# Side-chain swaps in a minibinder against dihydroneopterin aldolase

The target was dihydroneopterin aldolase, a folate biosynthesis enzyme, from Sphingomonas sanxanigenens. The site spanned helices and neighbouring loops, mixing charged residues with nonpolar and aromatic surface.

Target sequence: MAAAPGRMLLFVRGLEVAASVGIYPDERRARQTLLVDAELEVDPPRADTIGETVDYDLVPRTVERLLAAQHYDLVEIIAMTLADALLEDRRVHRVRVCLTKPGAMPGDAVAGAVWRAGRE

Starting 92-residue minibinder: MTENERVQAERRKRIRGLPQAGRRQAFLDFLDAQLTIARVQARYVPSATAEDMIARLRENAELNFDLPEEDQGFAEEQTALAVAEIRRIFAQ

Co-folded model of the target and the binder:
């Protein structure tokens, strides 16, 4: 059995975004901070050059595109949608998206969603 | 005015102030986002329908874009293509 090839994971952690999310009337009228963490399994670069790597800015650009013109009822749908959008780049093979909605729980508890997706 | 209404109004104003290529690219990016949302809904939400996605697309376009007359034909053509794609997604 041949040794498995290495995996390249790129990540963005702690991205704060203002999102229109939630089921309550007040939530449809205002934006809330979401924290976005994303891990992308990508092809390793084949040469030491910028054109051989996935741009880290892919994540914040994709988030802005998906959240700018749309209200979402559920953070789960945001996570699924962001993952599918990131997978549109053929160099991205798997993603893990974690969305945290600060202040959704009493005290210091936090709530959020994690979605994992990939190409077969 | 709510925060979302203010954000939408500022977006309409900013986009209208762009050169034609920029306005049209912003509209294409918006349609691409709507298609991505539709694919997720079709895949994971059994109660989702093409008609609901199309209605949401049209409402969001009206809230976020104030395109000048010269862009109306482009926007109508591209919207028709996106609507057809949403129907194809849900027909599978």

All structures and effects on binding here were computed, not measured. Each design was compared with the best so far, called the parent.

## Design 1

The swap p.Gln41Met was predicted to strengthen binding. In the binder's second helix, Gln41 had only grazed target Ile77, whereas methionine packed against it. A flexible nonpolar chain probably suited that hydrophobic neighbour better than an amide. This design became the parent.

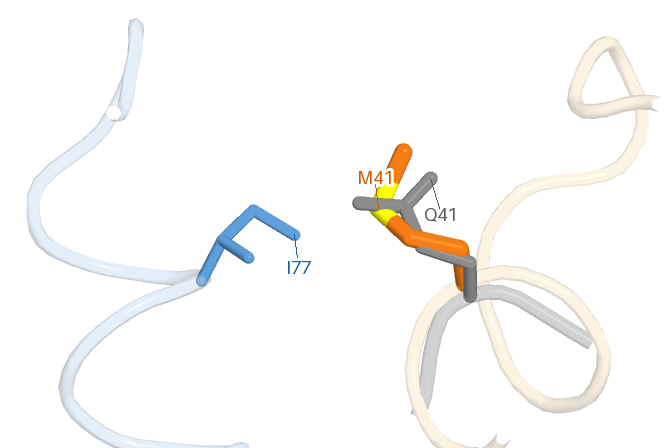
Close-up of p.Gln41Met beside target Ile77, with the old side chain gray, the new one orange and target residues blue. The close-ups each come from a single predicted structure, whose polar contacts are dashed; the text follows the consensus of the predictions, so the two can differ.

## Design 2

The pair p.Asn4Glu + p.Asp32Tyr was predicted to weaken binding. In the first helix, Glu4 formed a salt bridge with target Arg28 but gave up asparagine's hydrogen bonds to Ser20, Arg28 and Arg29. In the second, Tyr32 replaced a salt bridge to target Arg65 with packing and a hydrogen bond to Glu88. The lost polar contacts may have outweighed the gains, and neither swap was kept.

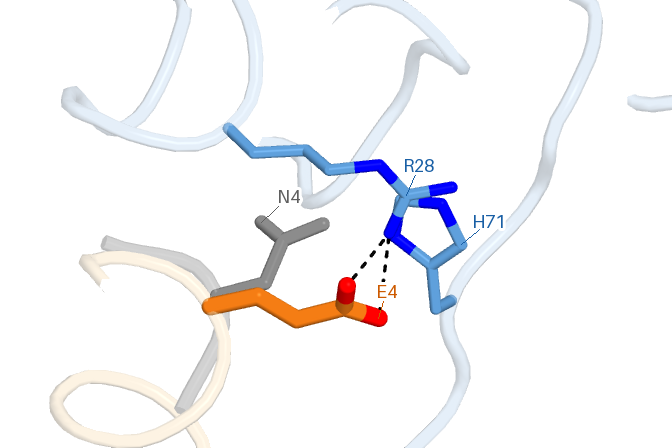
p.Asn4Glu near target Arg28 and His71, with the old binder laid onto the new pose.

## Design 3

Together, p.Asn4Gln + p.Val7Tyr were predicted to be advantageous. Gln4 kept the backbone hydrogen bond with target Arg29 and bonded to Arg31 in place of Ser20 and Arg28. Tyr7 lay against target Arg31, as valine had, perhaps offering the arginine a broader face. Binder Asn64 also gained a hydrogen bond to the target's Ala69 backbone. Both swaps were carried forward, their separate contributions unknown.

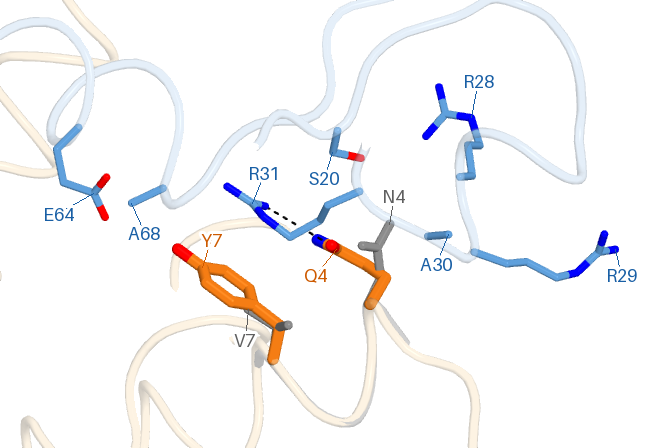
p.Asn4Gln + p.Val7Tyr with target Ser20, Arg28 to Arg31, and Ala68.

## Design 4

The combination p.Tyr7Leu + p.Asn64Asp was predicted to be severely damaging. No reliable pose emerged, so new contacts could not be read. It removed the ring lying on target Arg31 and the third-helix amide bonded to the Ala69 backbone. Aspartate cannot donate a side-chain hydrogen bond, but either swap could have been responsible. The parent stayed.

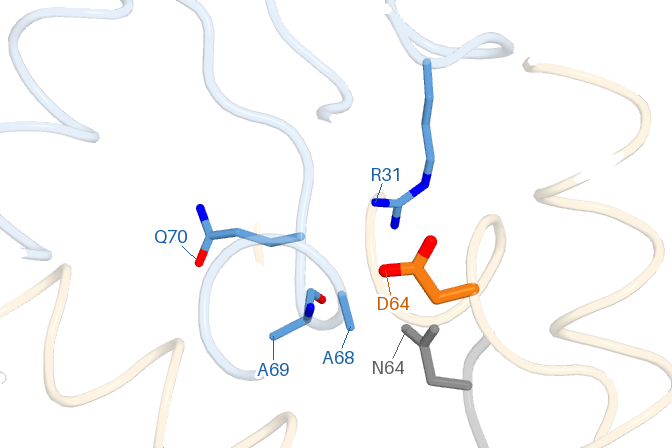
p.Asn64Asp with target Arg31, Ala68, Ala69 and Gln70.

## Design 5

The triple swap p.Thr2Asp + p.Gln8Tyr + p.Ile37Tyr was predicted to strengthen binding greatly. Near the N-terminus, Asp2 rested on target Arg29 just as threonine had. Tyr8 only brushed the target, where glutamine had made no steady contact. In the second helix, Tyr37 kept isoleucine's contact with target Tyr72 and exchanged Gln70 for Ile77, plausibly letting its ring span two hydrophobic side chains. The gain could not be assigned to one swap, and all three entered the parent.

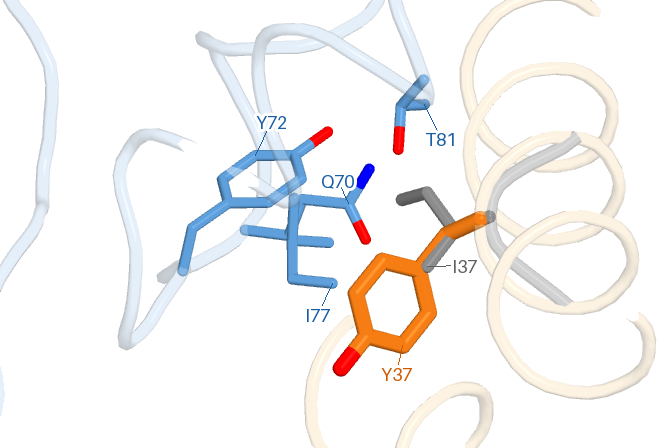
p.Ile37Tyr with target Gln70, Tyr72, Ile77 and Thr81.

## Design 6

Binding was predicted to weaken with p.Gln4Val + p.Arg39Tyr + p.Tyr44Ala. Val4 could not keep glutamine's hydrogen bond to target Ser20. Along the second helix, Tyr39 lost arginine's salt bridge to target Glu88, and Ala44 still touched Met80 but no longer reached Trp115. Any of these losses could have mattered, and the design was dropped.

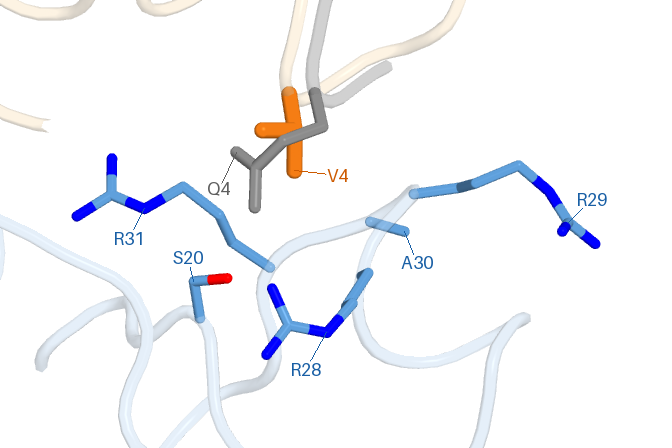
p.Gln4Val with target Ser20 and Arg28 to Arg31.

## Design 7

The swaps p.Val40Glu + p.Val45Asp were predicted to be highly damaging. Binder Val40 had nestled against target Met80, Thr81 and Asp84. Glutamate lost Met80 and brought a negative charge close to Asp84, probably causing repulsion. In the following loop, Asp45 lost valine's faint touch on target Ile77. Neither was retained.

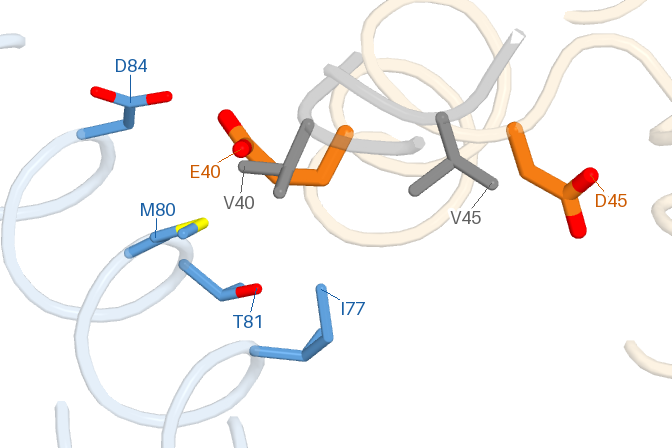
p.Val40Glu + p.Val45Asp with target Ile77, Met80, Thr81 and Asp84.

## Design 8

Combining p.Gln4Asn + p.Tyr37Pro was predicted to weaken binding. Asn4 kept the hydrogen bonds to target Ser20 and Arg29 and added one to the Arg28 backbone. Pro37 touched target Thr81 but abandoned Tyr72 and Ile77. Proline also tends to distort helices, making it the likelier cause, though this was not isolated. The parent was unchanged.

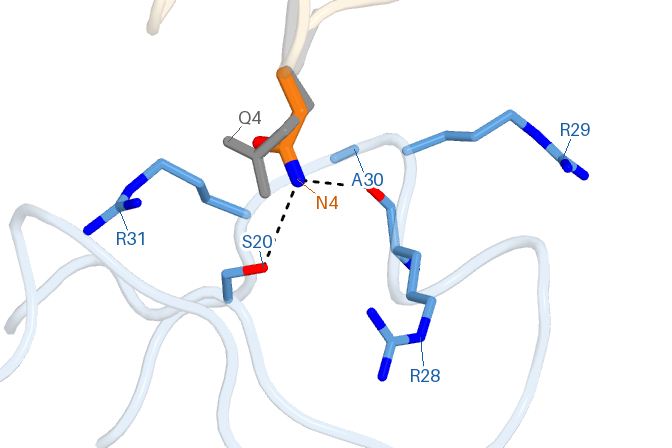
p.Gln4Asn with target Ser20 and Arg28 to Arg31.

## Design 9

On its own, p.Arg56Trp was predicted to be tolerated. In the third helix, Arg56 had hydrogen-bonded to target Gln70 and the His71 backbone, while tryptophan packed on both residues. Either the packing compensated or those bonds contributed little. With no clear gain, arginine stayed.

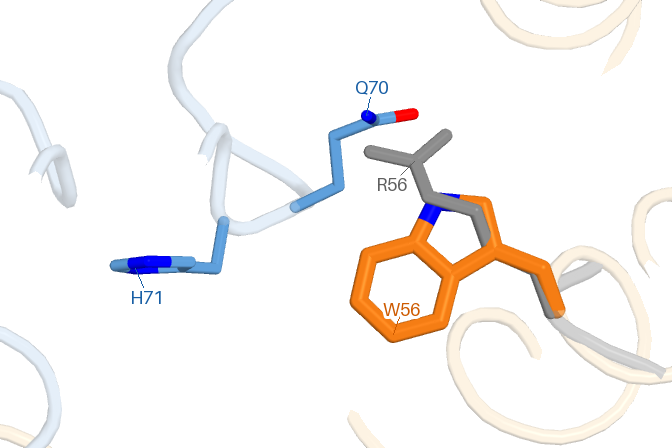
p.Arg56Trp beside target Gln70 and His71.

## Design 10

The charge reversal p.Glu10Arg was predicted to leave binding essentially unchanged. Neither side chain made steady contact with the target from this first-helix position, which probably explained the indifference. It was not carried forward.

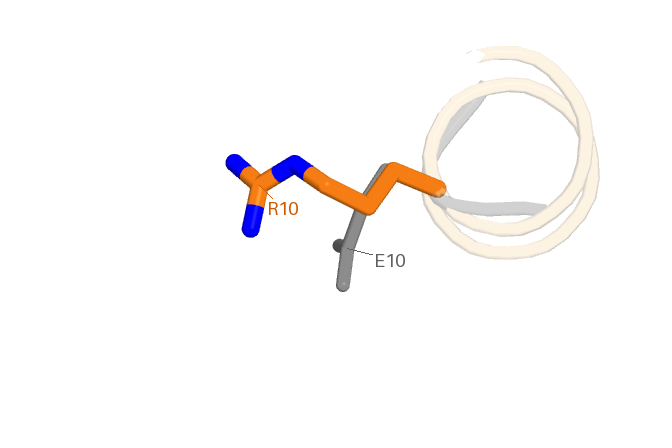
p.Glu10Arg, with no target residue close enough to be drawn.

## Design 11

Tried alone, p.Val45Asp was predicted to be tolerated. The binder loop again lost only its marginal contact with target Ile77. This pointed to Glu40 as the main problem in design 7. The parent kept its valine.

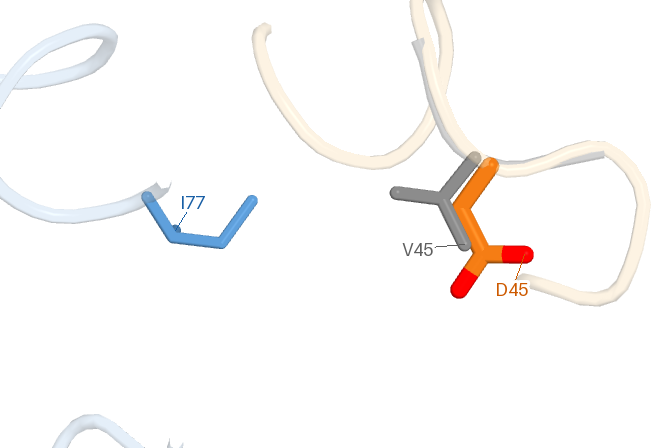
p.Val45Asp near target Ile77.

## Design 12

The single swap p.Tyr37Ser was predicted to weaken binding. Serine hydrogen-bonded to target Gln70 but lost the ring's packing on Tyr72 and Ile77, and binder Gln34 and Arg56 also lost contacts nearby. A small polar group apparently could not replace that hydrophobic coverage, so tyrosine stayed.

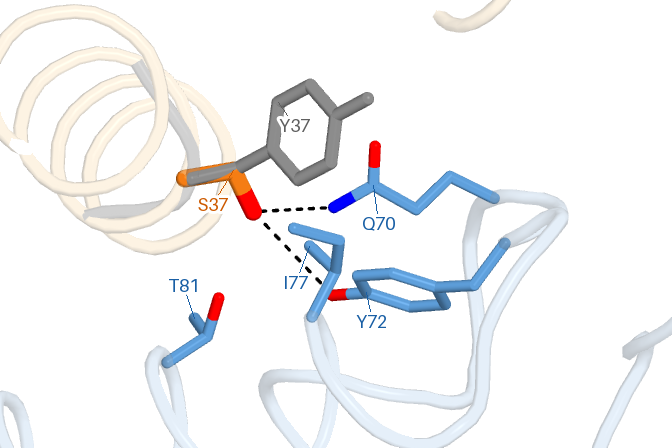
p.Tyr37Ser with target Gln70, Tyr72, Ile77 and Thr81.

## Design 13

The pair p.Gln4Asn + p.Tyr7Ala was predicted to be damaging. Asn4 made more hydrogen bonds than glutamine had, adding target Arg28, Ala30 and Arg31. Ala7 still touched target Arg31 but lost the packing and backbone hydrogen bond that the parent's Tyr7 made with Ala68. That loss was a plausible cause, although neither swap was tested alone. Both were discarded.

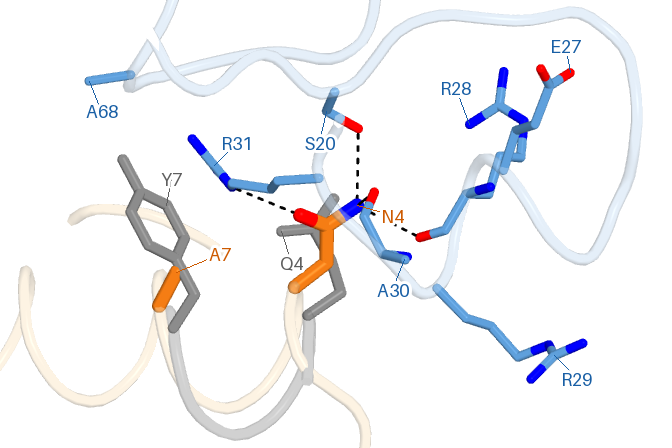
p.Gln4Asn + p.Tyr7Ala with target Ser20, Glu27 to Arg31, and Ala68.

## Design 14

With p.Tyr37Arg + p.Arg43Asn, binding was predicted to weaken. Arg37 reached target Tyr72 but not Ile77. Further along the helix, the short, neutral Asn43 lost arginine's salt bridge to target Asp84. Binder Arg39 picked up a bridge to Asp84, apparently without making up the deficit. The parent stood.

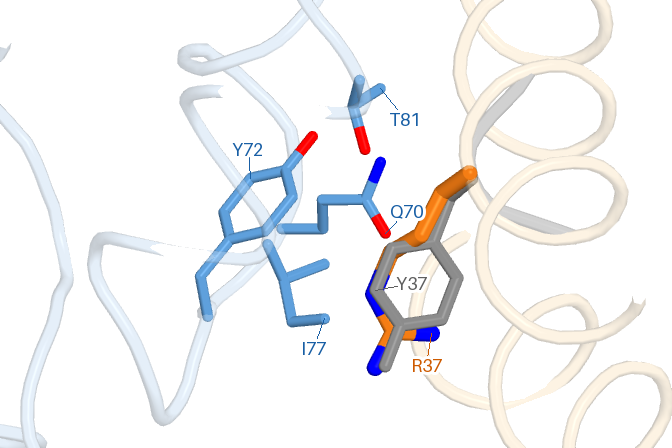
p.Tyr37Arg with target Gln70, Tyr72, Ile77 and Thr81.

## Design 15

The set p.Glu3Lys + p.Gln34His + p.Val40Glu was predicted to weaken binding sharply. The complex could not be modelled with confidence. In the parent, Glu3 had touched target Ala30 and Gln34 had hydrogen-bonded to Gln70. Glu40 was again a suspect, though lysine beside the target's arginine-rich stretch may also have hurt. None was kept.

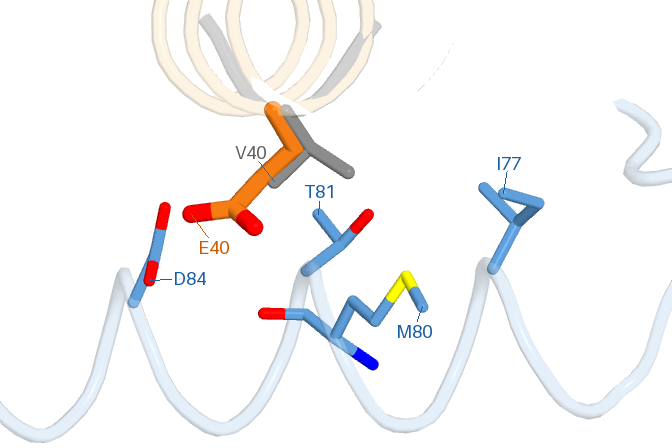
p.Val40Glu laid onto the parent's pose, with target Ile77, Met80, Thr81 and Asp84.

## Design 16

The swap p.Arg56Gln was predicted to be tolerated. Glutamine merely skimmed target Gln70 and His71, giving up arginine's hydrogen bonds. Together with design 9, this suggested that those bonds added little. The parent was retained.

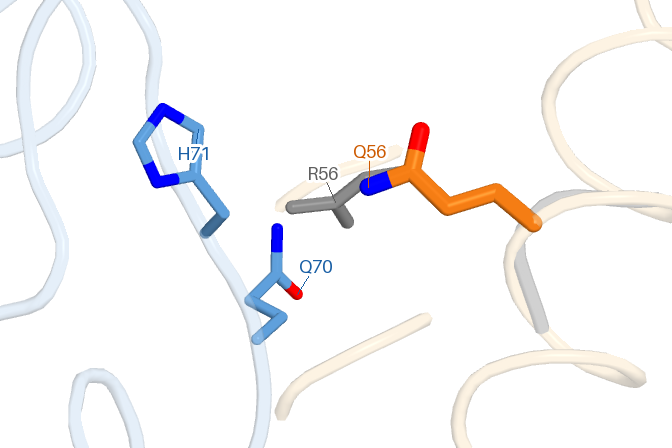
p.Arg56Gln beside target Gln70 and His71.

## Design 17

Together, p.Asp2Ile + p.Glu3Arg + p.Tyr7Ile were predicted to be strongly damaging. Ile2 traded packing on target Arg29 for a backbone hydrogen bond with Arg31, and Arg3 only grazed Ala30 and Arg29. Ile7 held on to target Arg31 but lost Ala68. Replacing two acidic residues and adding a positive charge near several target arginines may have compounded the loss of the ring. The design was set aside.

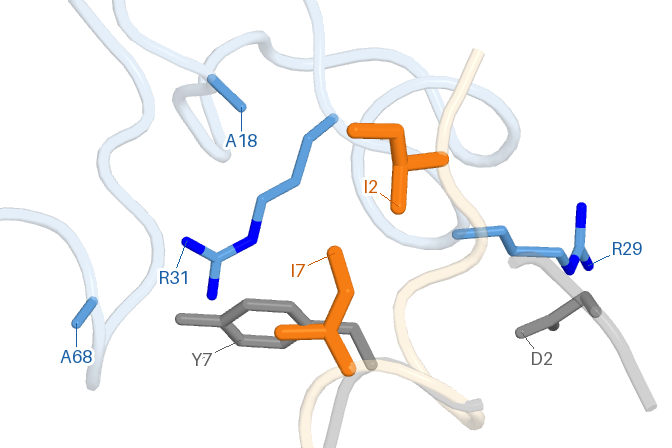
p.Tyr7Ile and p.Asp2Ile with target Ala18, Arg29, Arg31 and Ala68.

## Design 18

The swaps p.Ala33Asn + p.Val40Ala were predicted to weaken binding. In the second helix, Asn33 kept alanine's packing on target Arg65 and Leu66 and added a hydrogen bond to the Arg65 backbone. Ala40 retained only target Thr81, losing Met80 and Asp84. Poorer filling at position 40 was a plausible explanation, though crowding by Asn33 could not be excluded. Neither was adopted.

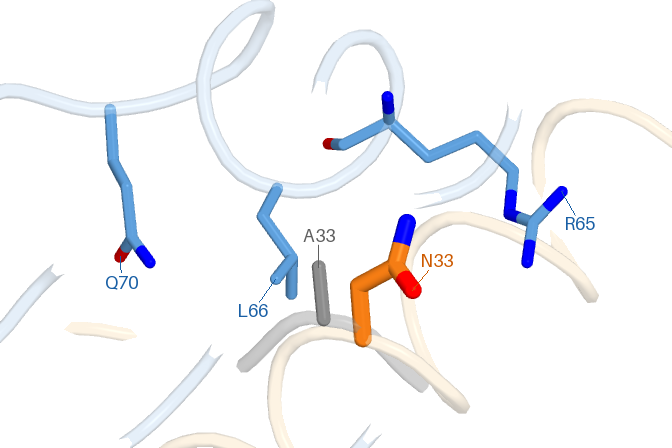
p.Ala33Asn with target Arg65, Leu66 and Gln70.

## Design 19

The combination p.Glu3Leu + p.Gln4Trp + p.Val40Leu was predicted to be severely damaging. No dependable pose was obtained, so contacts could not explain the result. Trp4 replaced an amide bonded to target Ser20, Leu3 removed a negative charge beside Ala30, and Leu40 added bulk where valine had met Met80, Thr81 and Asp84. The parent remained in place.

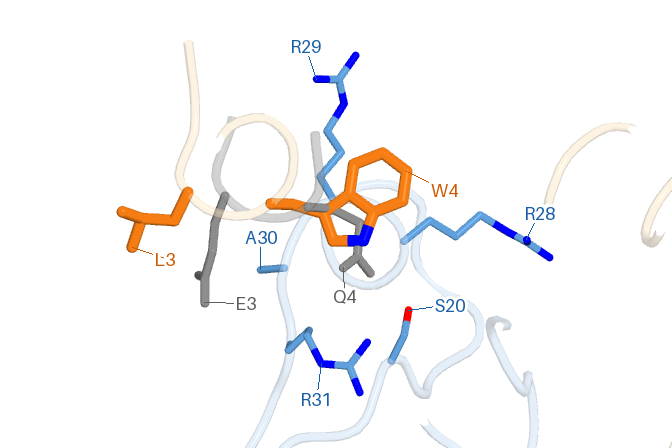
p.Gln4Trp and p.Glu3Leu with target Ser20 and Arg28 to Arg31.

## What this target wanted from a binder

The best overall was design 5, carrying p.Thr2Asp + p.Asn4Gln + p.Val7Tyr + p.Gln8Tyr + p.Ile37Tyr + p.Gln41Met. It had a confidently modelled interface and was predicted to bind far better than the starting design.

Final sequence: MDEQERYYAERRKRIRGLPQAGRRQAFLDFLDAQLTYARVMARYVPSATAEDMIARLRENAELNFDLPEEDQGFAEEQTALAVAEIRRIFAQ

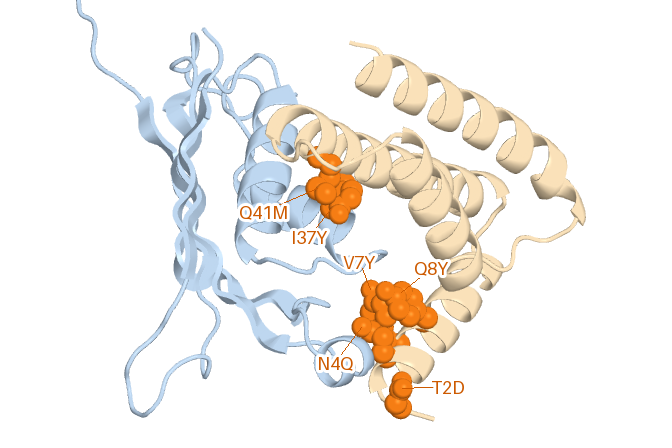
The whole final complex, with the target pale blue, the binder pale orange and side chains that differ from the start as orange spheres.

The predictions favored a hydrophobic face on the binder's second helix. Single swaps supported Met41 against target Ile77 and Tyr37 across target Tyr72 and Ile77. Position 40 appeared to need a compact nonpolar residue, since every design replacing its valine fared worse, albeit alongside other swaps. On less direct evidence, the predictions also favored binder Tyr44 against target Met80 and Trp115, and binder Arg39 and Arg43 paired with target Glu88 and Asp84.

Elsewhere, the better-predicted designs had an amide at binder position 4 near target Ser20, tyrosine at 7 reaching Arg31 and Ala68, and Asn64 against Ala69. These preferences likewise came from combined swaps. Binder positions 10, 45 and 56 accepted the replacements tried.

The predictions argued against an acidic residue at binder position 40 beside target Asp84, against trading the tyrosines at 7 and 37 for smaller side chains and, more tentatively, against positive charge at position 3. An added hydrogen bond did not reliably make up for lost packing.